# Fitting a helical minibinder to a plant C2 domain protein

Let us begin with the surface the binder covers. Our target is a C2 domain-containing protein from flowering plants (Mesangiospermae), and the site combines a helix, strands and a loop. It offers tyrosine rings, a nonpolar patch, accessible backbone and a lysine beside an aspartate.

The target: MGSGILEVLLVDACCLKDTDCFGIFSCGIFACCCGKDTKFIGKMDPYVLIHFGNEERKSKVARWQGGNPVWNEKFTFEAEYPGEKNDLYKLTFKIMDEDTLTGGDFVGESVIYVKDVISLGVEEGTIELPTAKYSVVLQDKRYYGDIRVGVKFIRKVEGVKEKDTAACKESHSASE

The starting binder, 78 residues long: GPEEEVRAIYEKRREILLEKMKEGKMDEDAFDELRESFRKDAKKLSERKGDRMIQAMAPIFLSFLHHIYEDYKEALAQ

The binder's third helix supplies most of the interface. Its P59, I60 and F64 cover the nonpolar patch, while S63, H66, H67 and E70 gather around target Y113. From the second helix, R35 reaches target D116.

All structures and changes in binding here come from computation, and none from measurement. We compare each variant with the template, meaning the best design so far.

## 1. H67N

With H67N, predicted binding is reduced. The histidine rests against target Y113, whereas the asparagine variant cannot be placed reliably on the target. Losing that ring contact may matter in this particular setting, and we keep the starting template.

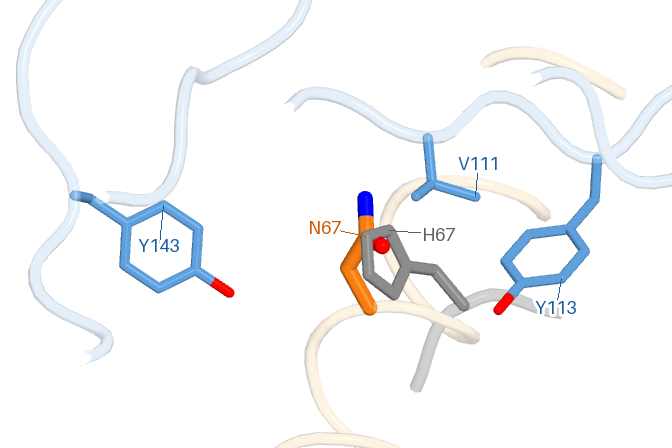
H67N beside target V111, Y113 and Y143, with the old side chain gray, the new one orange and target residues blue. Each close-up shows one of several predicted models, with close polar atoms joined by dashes; the text goes by what most predictions agree on, which may be fewer bonds.

## 2. M53F and I60V

Together, M53F and I60V lower predicted affinity. In the template, M53 grazes target P130, and I60 nestles among target L129, P130 and Y134. The variant has no dependable pose. Valine may underfill that patch, though the bulkier phenylalanine could also be responsible.

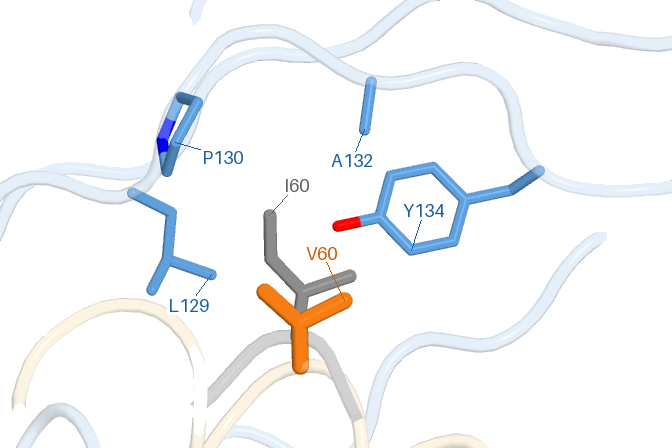
I60V among target L129, P130, A132 and Y134.

## 3. R35N and I60Q

Pairing R35N with I60Q is expected to reduce affinity. The first change removes the charge that pairs with target D116, and the second puts a polar amide at the nonpolar patch. Either could hurt, and the variant's placement is uncertain.

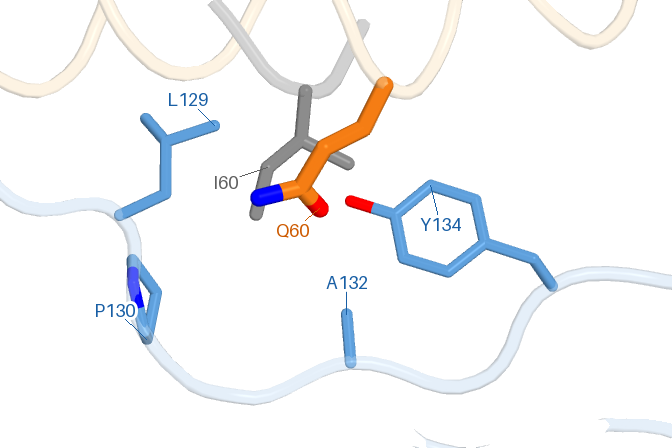
I60Q with target L129, P130, A132 and Y134.

## 4. D32N and S63N

Predicted affinity is lower with D32N and S63N. Binder D32 only brushes target K115, but S63 hydrogen-bonds to the backbone of target Y113. No clear pose emerges. Asparagine may be too long to replace serine there, although the changes are not separated.

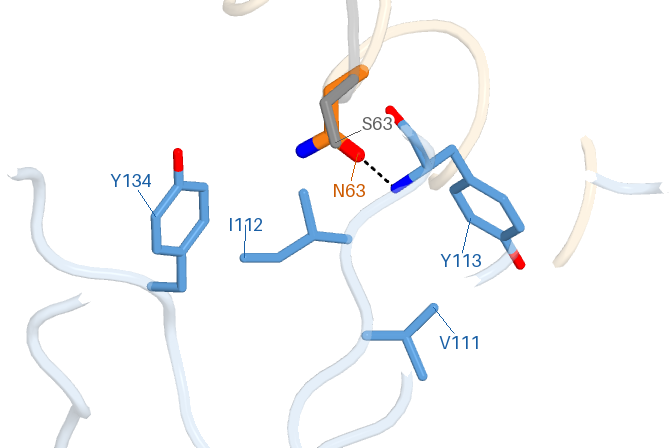
S63N near target V111, I112, Y113 and Y134.

## 5. F64I and K73N

Next come F64I and K73N, and predicted binding is reduced. Binder F64 lies against target Y134, while K73, farther along the helix, has no consistent partner. Without a trustworthy pose for the variant, the contacts leave this loss unexplained.

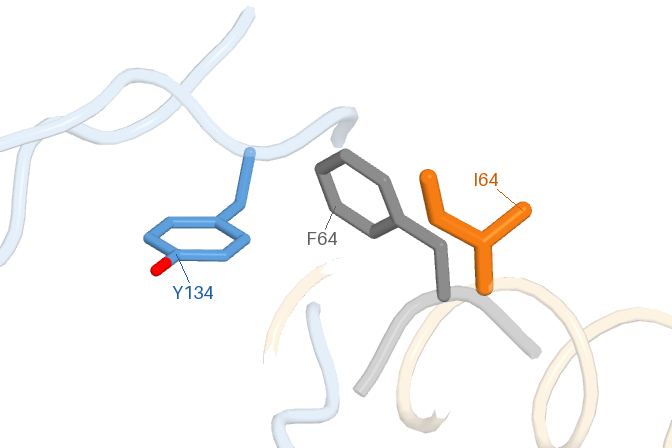
F64I next to target Y134.

## 6. L62I and F64K

With L62I and F64K, predicted binding is greatly improved. I62 leans on target D116, as leucine does. K64 gives up phenylalanine's contact with target Y134 and just skims target K133. Elsewhere, binder Q55 gains contact with target L120, and binder M57 with target P130.

Perhaps the helix settles better overall, but we cannot credit either change alone. Both enter the template.

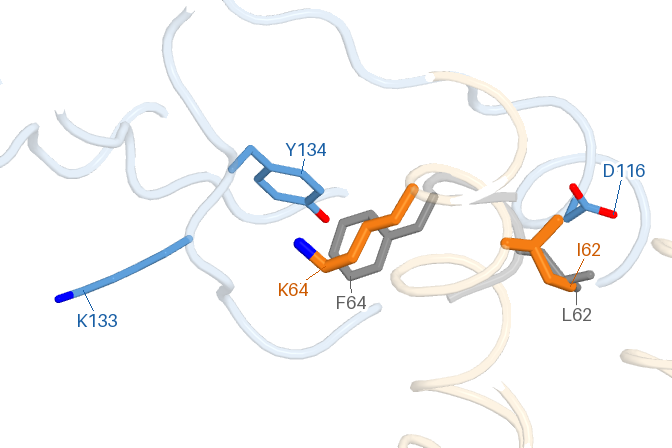
L62I and F64K with target D116, K133 and Y134.

## 7. Q55D and I60Y

Q55D with I60Y gives much lower predicted affinity. In the template, Q55 meets target L120, and I60 fits against target L129, P130, A132 and Y134. The variant finds no convincing position. A charge beside leucine and a large ring in a snug site are both plausible causes.

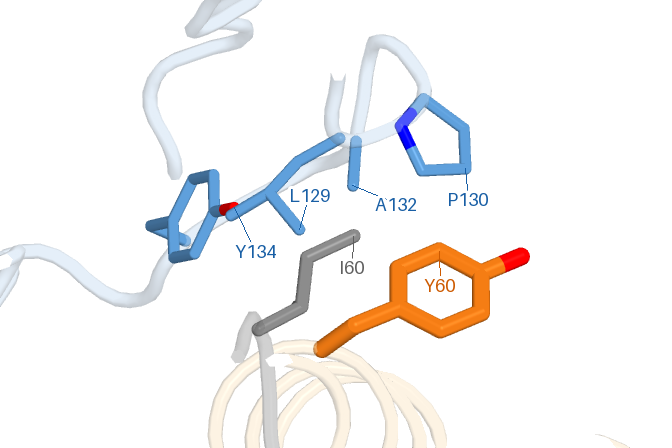
I60Y amid target L129, P130, A132 and Y134.

## 8. R39E and E70R

The charge reversals R39E and E70R are expected to reduce affinity sharply. The template's R39, on the second helix, forms a salt bridge with target D116, and its E70 lies along target Y113. Glutamate at 39 might repel that aspartate, but the new pose is unresolved and R70 may contribute.

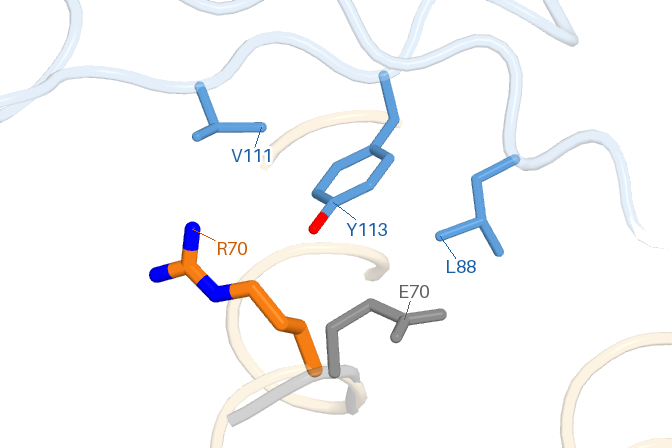
E70R laid onto the template's pose, near target L88, V111 and Y113.

## 9. R35N

R35N alone leaves predicted binding greatly reduced. Arginine presses against target D116 and forms a salt bridge with it, despite the nearby positive charge of target K115. Asparagine holds no lasting contact.

Binder M57 and H67 also lose target P130 and Y113, respectively, while binder P59 and H66 pick up target L120 and L88. We can infer that arginine's reach and charge outweigh any repulsion from the lysine.

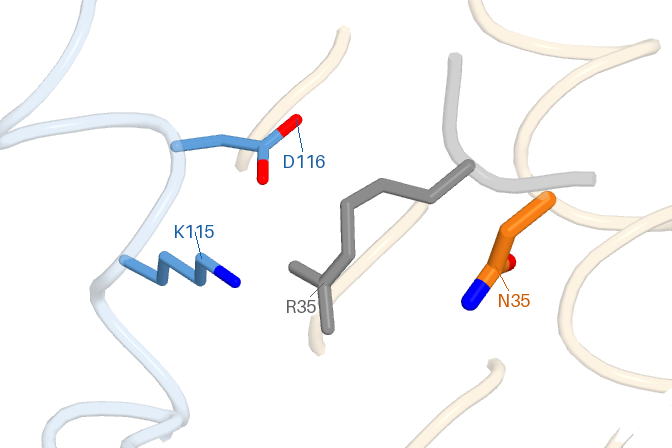
R35N opposite target K115 and D116.

## 10. A56M and H66Y

Combining A56M and H66Y lowers predicted affinity. A56, on the third helix, lightly touches target residues I127 through P130, and methionine makes firmer contact with I127. Y66 retains histidine's contact with target Y113 and adds target L88. These fuller contacts do not explain the loss, and the template stands.

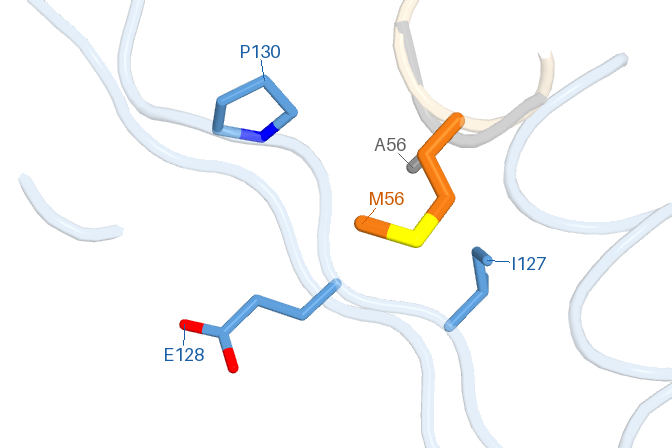
A56M beside target I127, E128 and P130.

## 11. E70I and E74Q

Predicted binding is strongly reduced by E70I and E74Q. The binder shifts: position 70 leaves target Y113 for R142 and Y143, and position 74 trades a glancing contact with target K141 for packing against R142.

Binder R52 and Q55 gain contacts with target L120 and D116, but binder R35 loses its salt bridge, and R39 replaces it near the like-charged target K115. One or both glutamates may help maintain the earlier alignment.

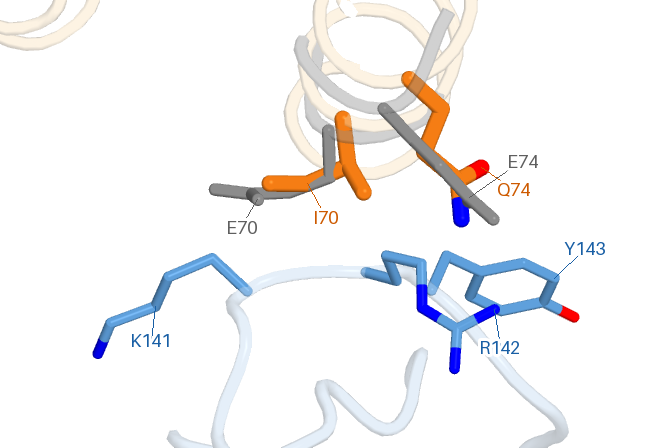
E70I and E74Q near target K141, R142 and Y143, with the old binder laid onto the new pose.

## 12. H66Y and H67N

H66Y together with H67N is expected to enhance affinity. Both positions still touch target Y113, and N67 adds a hydrogen bond to the backbone of target V111, a natural role for an amide. Binder R35 loses its packing against target D116 but keeps the salt bridge.

Notice that we have seen each change in a losing variant, so the surrounding sequence appears to matter. We carry both forward.

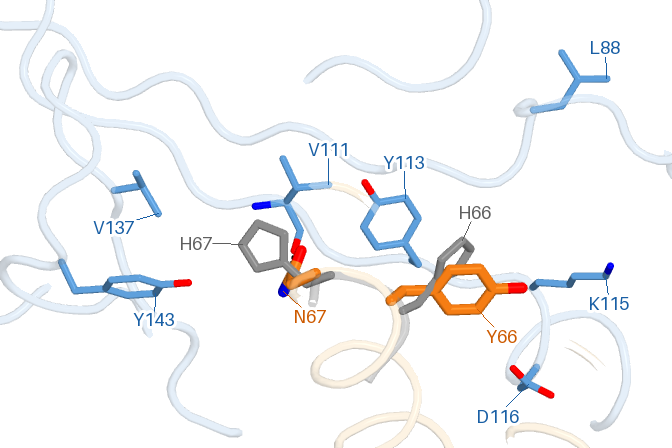
H66Y and H67N with target residues including L88, V111, Y113 and Y143.

## 13. R35W and E70Y

With R35W and E70Y, predicted affinity is far lower. Tryptophan cannot reproduce arginine's salt bridge to target D116, and tyrosine may crowd the spot where E70 meets target Y113. Both ideas remain tentative because the variant has no reliable placement.

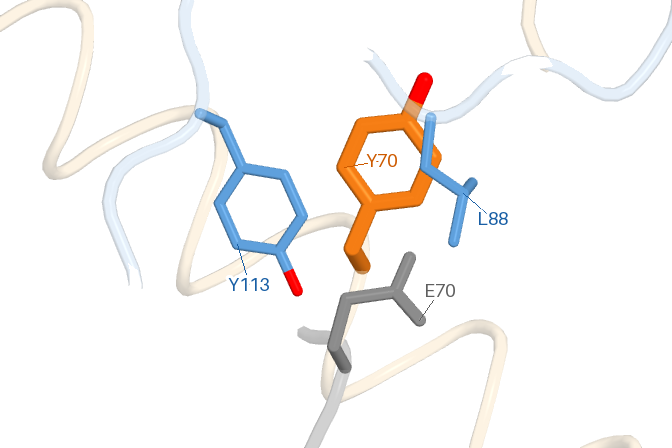
E70Y beside target L88 and Y113.

## 14. A56L

A56L improves predicted binding. Where alanine merely skirts target residues I127 through P130, leucine sits against I127. A good nonpolar fit is the likely reason. Methionine reaches the same residue in variant 10, which loses, so shape or accompanying changes probably count too. L56 joins the template.

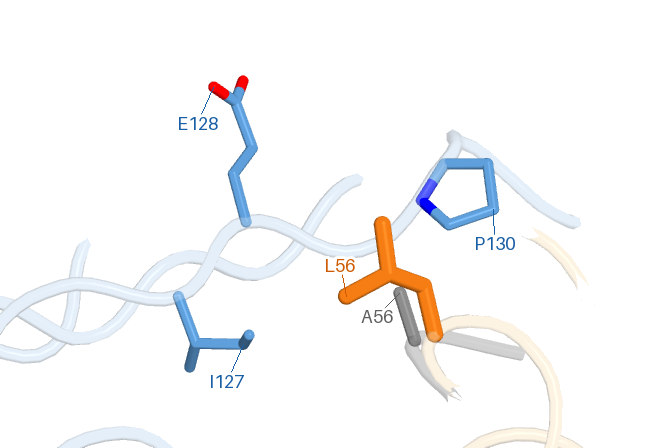
A56L alongside target I127, E128 and P130.

## 15. N67H

Restoring histidine through N67H is expected to reduce affinity greatly. Yet histidine keeps both the hydrogen bond to target V111's backbone and the contact with target Y113. It even adds packing against V111, while binder R39 gains a salt bridge to target D116.

The contacts do not account for this result. Still, the isolated change shows that predictions favor asparagine in this template, the reverse of variant 1.

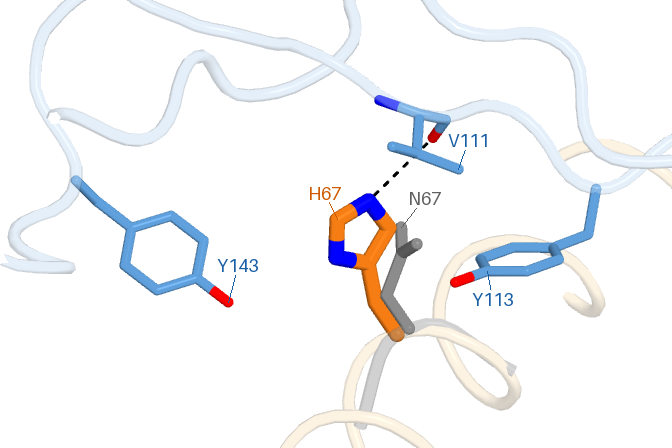
N67H with target V111, Y113 and Y143.

## 16. I62Y and S63W

Predicted binding is much reduced with I62Y and S63W. The template's I62 touches target D116, and its S63 bonds to the backbone of target Y113. No credible pose results for the variant, perhaps because large rings prevent such a close approach. Neither change is kept.

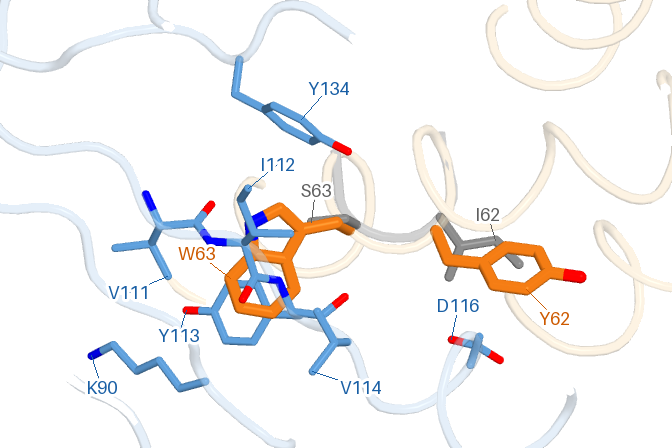
I62Y and S63W laid onto the template's pose, near target residues including I112, Y113, D116 and Y134.

## What this target wants

The best design overall is variant 14, carrying A56L, L62I, F64K, H66Y and H67N. Its predicted affinity is far higher than the starting binder's, and its interface is modelled with confidence.

Its sequence: GPEEEVRAIYEKRREILLEKMKEGKMDEDAFDELRESFRKDAKKLSERKGDRMIQLMAPIFISKLYNIYEDYKEALAQ

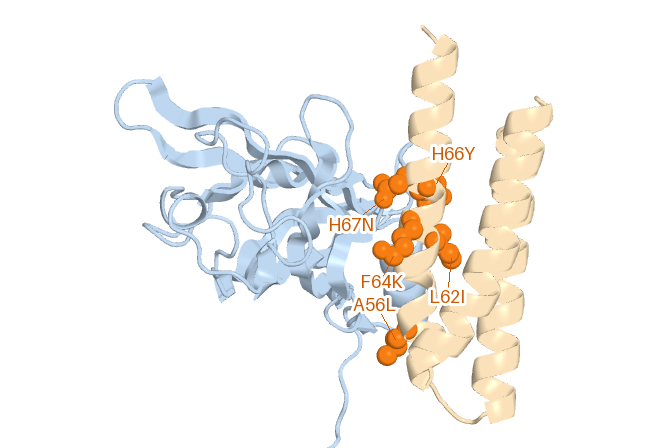
The whole final complex, with the target pale blue, the binder pale orange and side chains that differ from the start as orange spheres.

The predictions favor a helix with moderately sized nonpolar side chains facing the target's nonpolar patch. Binder L56 meets target I127, M53 meets target P130, P59 meets target D116 and L129, and I60 spans target L129, P130, A132 and Y134.

Farther along, they favor polar side chains that bond to the target's backbone: binder S63 to Y113, K64 to K133 and, in this setting, N67 to V111. Binder Y66 and E70 cover target L88 and Y113. Positive charge suits the acidic sites, with binder R35 and R52 pairing with target D116 and E124, while binder I62 also rests on D116.

Above all, the predictions argue against replacing binder R35 with asparagine or returning this design's N67 to histidine. With less certainty, since those changes come in pairs, they also disfavor replacing I60 or E70, enlarging S63, and making binder positions 39 or 55 acidic.